# Reshaping a minibinder's interface with a CarD-like domain

The target is a CarD-like/TRCF RNAP-interacting domain-containing protein from Bacillota, possibly just one domain of it. Its site comprises an exposed strand edge and neighbouring loops, with a mix of hydrophobic and charged side chains.

Target sequence: MFEIGDVIVYSAHGLCRIDDICERTLAGETRTYYVMHPLGDDNLTISCPVDSDKVKILKTLERYEAEKVLLSFKEPGVEWIDDYRKRNAKYKEWINSADRMLIAKVINTLMRRDKELQANNKQLYEVDRRMLADIQQILFKELALTLGTTYEEILRETEEMIENHPAPTKTS

Starting 79-residue binder: DREEAEREMKELKKKVKKLEKKYGVNWEIRFNLDKKPLIVTIPSYPENKEALEELLNLVLSFAGDLPVIIEIKEEEEEE

The predicted pose of the binder on its target:
């Protein structure tokens, strides 16, 4: 159970603050709702039943967990899936799991692939670029908050880790 | 089942129009049915807090177990 003022992760929108916890009686049924907004976005208000099984609300990572997630960018990414439809579906499954380590693996793999493509004057497909940008904004902002730094510093550190820890070349 | 969802949305829109008439406002409200959660977009916060609360109650009742997002999207808020 979260409290008013808590910062949480709502998997679809990233970091949110709980502004209120209120009861509403609707159609003869009383339910309790979290009222929350994404950090840095006063134009959205999210109302979610506290007992909904349709949404994942998680507490933010502890510092030691955030450090492990950040250091995972030194590891090689997962095997590239050539079929973009299969790749997109698999990555969406991992993103929707709200497992921050799996999300980091998606980011790491996409960043590493983008670096390879740029070396050949190419770029990721638009669907991959949009996915990367969206999940970077969410995960790196959480890491920055937990580790007491900035989004830009997290981005720089992950880029440096990738540069200094190239993946082994795989045949076939 | 799609027909039932569209019928329920039409009823929701009728109820919203009644609220707009009650409070003398035109919210230019939009609903996004293709996504979960339910997204409700309006151009600005209603200054009348009672009107906003009635709108929220109506939309939450429609949404059931789904989260509701009220999104303010100002038409002319540019740099």
């Amino acid at each position: 159970m979260f409290e008013i003022g808590d910062v949480i992760v709502y998997s679809a929108h990233g970091l949110c603050r709980i502004d209120d916890i209120c009861e509403r009686t609707l159609a003869g049924e009383t339910r309790t709702y979290y009222v929350m907004h994404p950090l840095g976005d006063d134009n959205l208000t999210i109302s979610c039943p506290v007992d909904s099984d349709k949404v994942k609300i998680l507490k933010t990572l502890e510092r030691y967990e955030a450090e492990k997630v950040l250091l995972s960018f030194k590891e090689p990414g997962v095997e590239w899936i050539d079929d973009y439809r299969k790749r997109n579906a698999k990555y969406k499954e991992w993103i929707n799991s709200a497992d921050r380590m799996l999300i980091a693996k998606v980011i790491n793999t996409l960043m590493r692939r983008d670096k390879e493509l740029q070396a050949n004057n190419k770029q990721l497909y638009e669907v991959d670029r949009r996915m990367l940008a969206d999940i970077q904004q969410i995960l790196f902002k959480e890491l920055a908050l937990t580790l007491g730094t900035t989004y830009e510093e997290i981005l720089r550190e992950t880029e440096e880790m990738i540069e200094n820890h190239p993946a082994p070349t795989k045949t076939s | 089942d799609r027909e039932e969802a569209e019928r329920e949305m039409k009823e929701l829109k009728k109820k919203v129009k009644k609220l707009e008439k009650k409070y003398g406002v035109n919210w230019e409200i939009r609903f996004n049915l293709d996504k979960k959660p339910l997204i409700v977009t309006i151009p600005s916060y209603p200054e009348n807090k009672e009107a906003l609360e009635e709108l929220l109650n109506l939309v939450l009742s429609f949404a059931g177990d789904l989260p509701v997002i009220i999104e303010i999207k100002e038409e002319e808020e540019e740099e």

The binder's third strand paired with target N43, T45 and S47, while its second helix and the following loop faced target R24, L26, R31 and Y33. All structures here were modeled, so every binding effect is a prediction, not a measurement. Each mutant was built on the running best and compared with it.

## 1. L60Y/G64I

Binder L60, in the second helix, packed against target R24 and Y33, and loop residue G64 made a backbone hydrogen bond to target R31. Changing both brought a large predicted loss. No reliable binding pose emerged, perhaps because one or both bulkier residues crowded the interface.

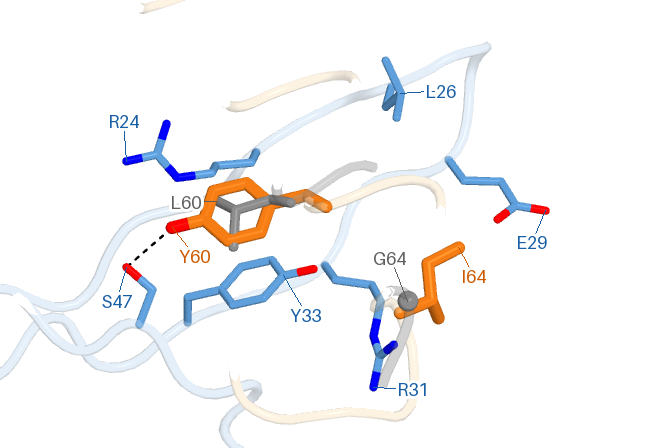
L60Y/G64I near target R24, R31 and Y33, with old side chains gray, new ones orange and target residues blue. Throughout, dashed lines are the polar contacts of just the one model drawn; the description keeps to bonds found in a majority of the models.

## 2. L56Y/E77M

Binder L56 rested on target R24 from the same helix, while loop residue E77 had no lasting contact. This mutant was a poorer predicted binder. Y56 only grazed target R24 and T45, M77 found no partner, and binder Y45 lost its hydrogen bond to target T45. The ring probably fitted less well than leucine.

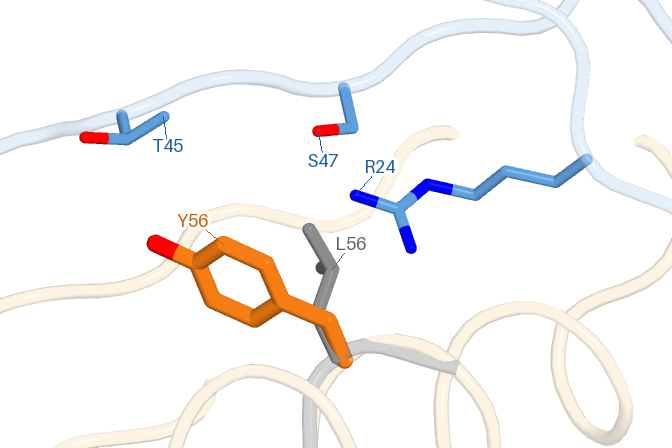
L56Y beside target R24, T45 and S47.

## 3. P37H/I72R

In the binder's second strand, P37 brushed target Y10; in the third, I72 packed on target N43 and shared a backbone hydrogen bond with it. The changes were expected to enhance affinity, and this mutant became the running best. R72 kept only the backbone bond, H37 skimmed target Y10, A12 and H13, and binder L66 now packed on target K54. Other contacts disappeared, leaving no clear explanation for the gain.

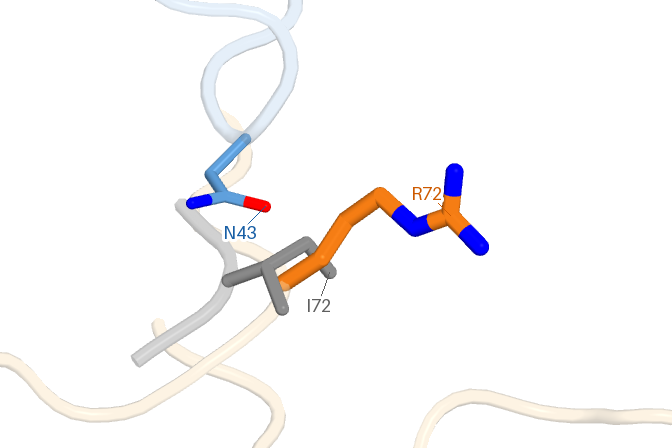
I72R beside target N43.

## 4. I69F/R72H

Along the binder's paired strand, I69 packed on target I46 and R72 bonded to the backbone of target N43. Predicted affinity hardly moved, so neither change was kept. H72 retained the bond and F69 spread across target Y10, H13, L44 and I46, but binder P67 and E71 lost some packing, possibly offsetting the ring's reach.

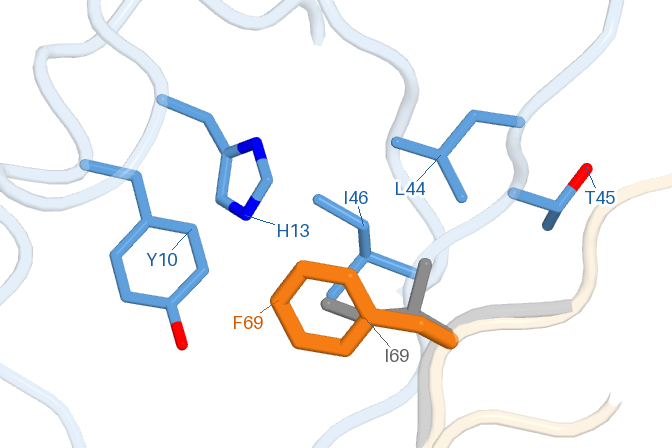
I69F among target Y10, H13, L44 and I46.

## 5. E53D/D65E

Binder E53 formed a salt bridge from the helix to target R24. Loop residue D65 formed another with target R31 and a backbone hydrogen bond with target S52, though it lay near the like-charged target D53. The mutant was about as good a predicted binder and was not adopted. The shorter acid still reached R24, while E65 kept the S52 bond without the salt bridge, suggesting that bridge was dispensable here.

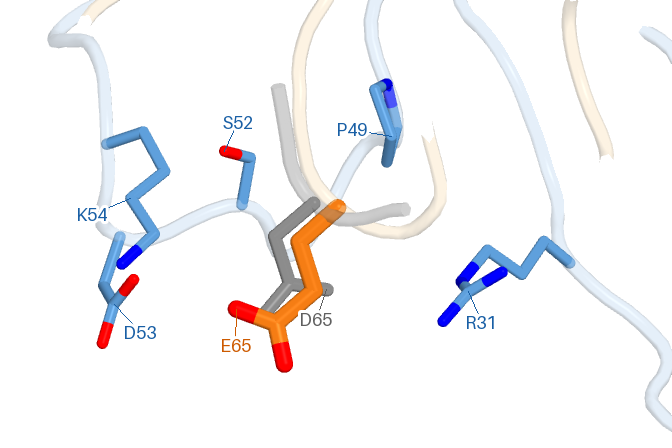
D65E near target R31, S52, D53 and K54.

## 6. D65T/V68Q

Binder D65 engaged target R31 and S52, and V68 paired its backbone with target S47. These changes were expected to reduce affinity sharply. The complex could not be modeled with confidence; losing either the loop's charge or valine's preference for strands may have contributed.

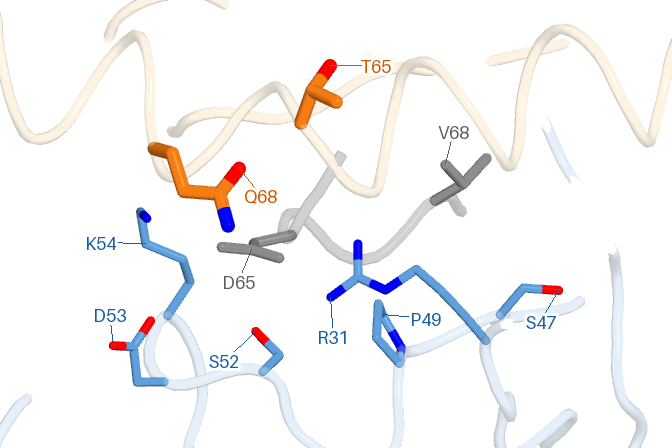
D65T/V68Q, laid onto the earlier design's pose, near target R31, S47 and S52.

## 7. G64A/D65Q

These neighbours in the binder loop both contacted target R31, through the backbone and a salt bridge respectively. The predicted loss was large. A64 made only glancing contact with target R31 and Y33, Q65 had no steady partner, and the helix lost contacts with target R24 and L26. Disturbing the loop apparently shifted the wider interface.

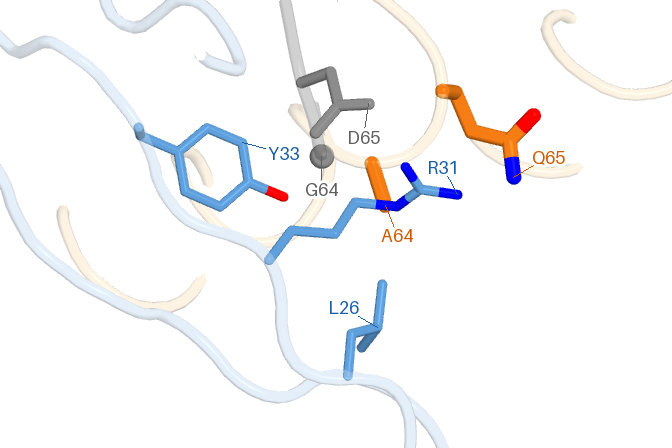
G64A/D65Q near target L26, R31 and Y33, with the old binder laid onto the new pose.

## 8. L66Y/P67A

Binder L66 packed on target K54, and P67, entering the third strand, lay against target Y10, C48 and V55. The result was a predicted gain and a new running best. Y66 still packed on K54, while A67 touched its surroundings only lightly. Elsewhere, binder D34 gained a salt bridge to target K92, and binder K35 and K36 packed on target A12 and K54. The smaller residue may have let the binder settle closer, though neither change was tried alone.

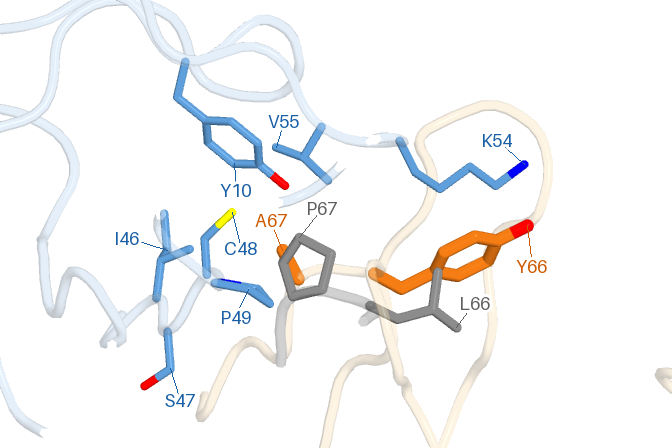
L66Y/P67A near target Y10, C48, K54 and V55.

## 9. D65W/A67T

Binder D65 contacted target R31, S52 and K54, while A67 sat loosely by target Y10, C48 and V55. This was a far poorer predicted binder, with no dependable pose. Tryptophan removed a charge and added bulk, and threonine added a branch; either could have disrupted the fit.

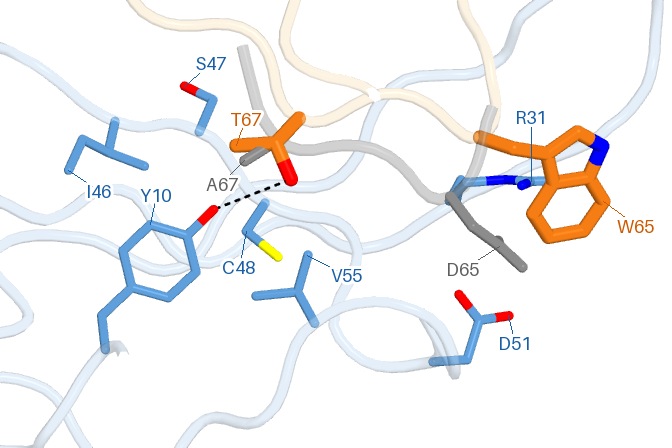
D65W/A67T near target Y10, R31, C48 and V55.

## 10. D34E/G64N

Binder loop residues D34 and G64 held target K92 by a salt bridge and target R31 by a backbone hydrogen bond. Expected affinity was essentially unchanged, and the running best stood. Both interactions survived, and N64 added a hydrogen bond to R31, although binder K35 left target A12. Asparagine can adopt many backbone angles favored by glycine, which may explain its tolerance.

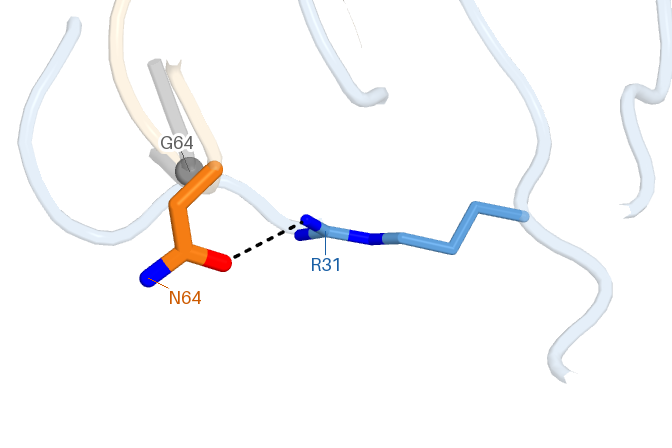
G64N beside target R31.

## 11. K36R/A67R

Binder K36, in the second strand, packed on target K54, and A67 lightly touched the patch around target V55. A steep predicted loss followed, and the mutant had no credible pose. Arginine at 67 plausibly forced a long, charged side chain into a mostly nonpolar space, though K36R may share responsibility.

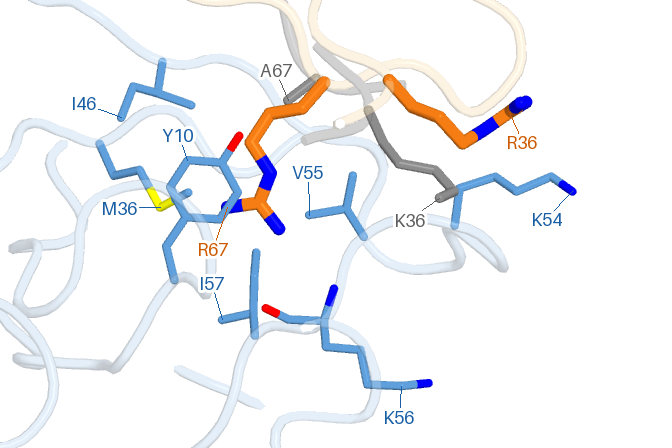
K36R/A67R, laid onto the earlier design's pose, near target Y10, I46, K54 and V55.

## 12. I69A/R72I

Binder I69 now packed on target H13, L44 and I46, with R72 still bonded to target N43. The pair was expected to reduce affinity. I72 regained packing on N43, but A69 scarcely reached the target, and binder residues 34–36 lost their contacts. Alanine probably left the hydrophobic patch underfilled.

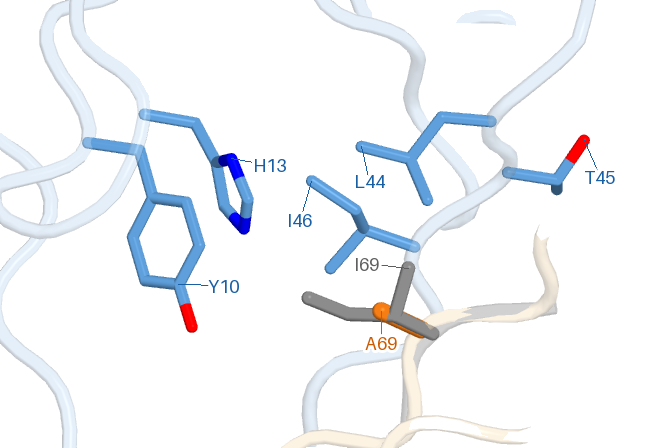
I69A near target H13, L44 and I46.

## 13. E53A/N57K

On the binder helix, E53 formed a salt bridge with target R24, while N57 hydrogen-bonded to it and packed on target L26. Replacing them produced a much poorer predicted binder. A53 lost contact and K57 merely brushed L26. The likely cause was removing the arginine's polar partners while placing a positive charge nearby.

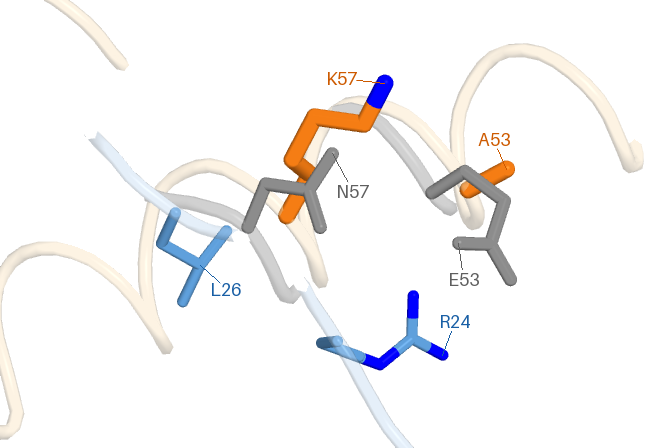
E53A/N57K beside target R24 and L26.

## 14. V68F/I69M

In the paired strand, binder V68 bonded to the backbone of target S47, and I69 covered target H13, L44 and I46. Affinity was expected to fall substantially. Yet F68 added packing on S47 and M69 also reached target Y10. Binder K36, N57 and S61 lost contacts, so local gains may have cost the overall fit.

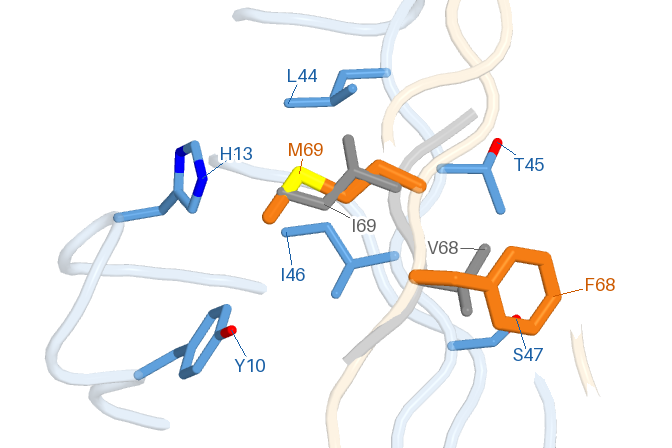
V68F/I69M along target Y10, H13, L44, I46 and S47.

## 15. E53D/L60I

Binder E53 paired with target R24, and L60 packed on target R24 and Y33. This mutant gave a predicted loss. I60 kept its packing and added target L26, but binder D53 lost the salt bridge. Since aspartate had held that bridge in mutant 5, isoleucine may have shifted the helix beyond the shorter acid's reach.

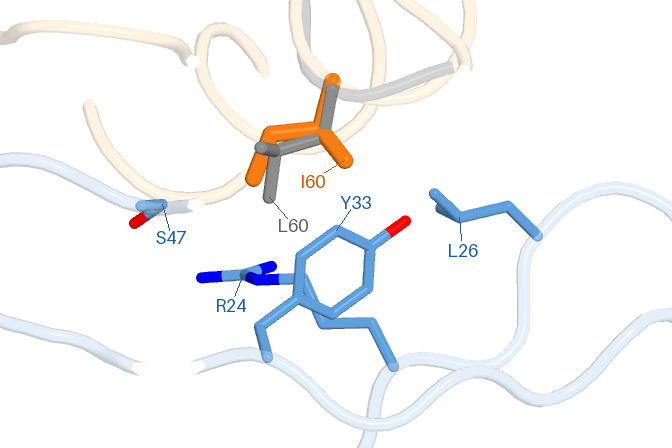
L60I among target R24, L26 and Y33.

## What the predictions favor

Mutant 8 was the overall best, carrying P37H/L66Y/P67A/I72R, and was a far better predicted binder than the start, with a confidently modeled interface.

Final sequence: DREEAEREMKELKKKVKKLEKKYGVNWEIRFNLDKKHLIVTIPSYPENKEALEELLNLVLSFAGDYAVIIERKEEEEEE

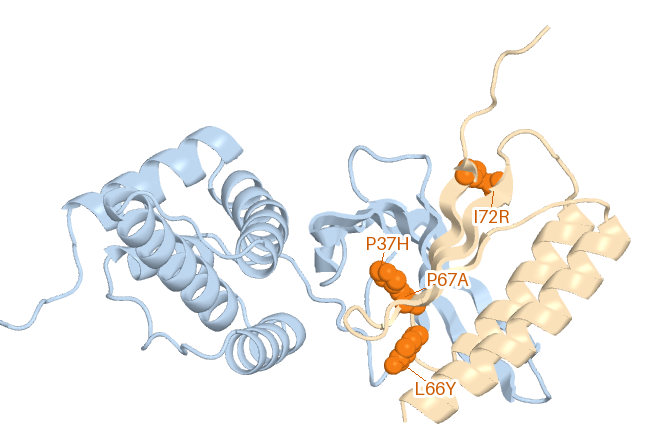
The final complex, with the target pale blue, the binder pale orange and side chains that differ from the start as orange spheres.

The predictions favor a binder strand whose residues 68, 70 and 72 pair with the backbone of target S47, T45 and N43. Binder position 69 suits a sizeable hydrophobe, such as isoleucine or phenylalanine, over target L44 and I46. Alanine at 67 with tyrosine at 66 accompanied extra contacts from binder residues 34–36, including an acid facing target K92.

Around target R24, the models favor glutamate at binder position 53, asparagine at 57 and leucines at 56 and 60. The binder loop facing target R31 and S52 suits glycine or asparagine at 64 and an acid at 65.

Changes to avoid, all judged from paired substitutions, include neutral residues at 65, threonine or arginine at 67, replacing V68, shrinking I69 and positive charge near target R24. Extra local contacts did not reliably improve predicted affinity when the helix, loop or strand lost its hold elsewhere.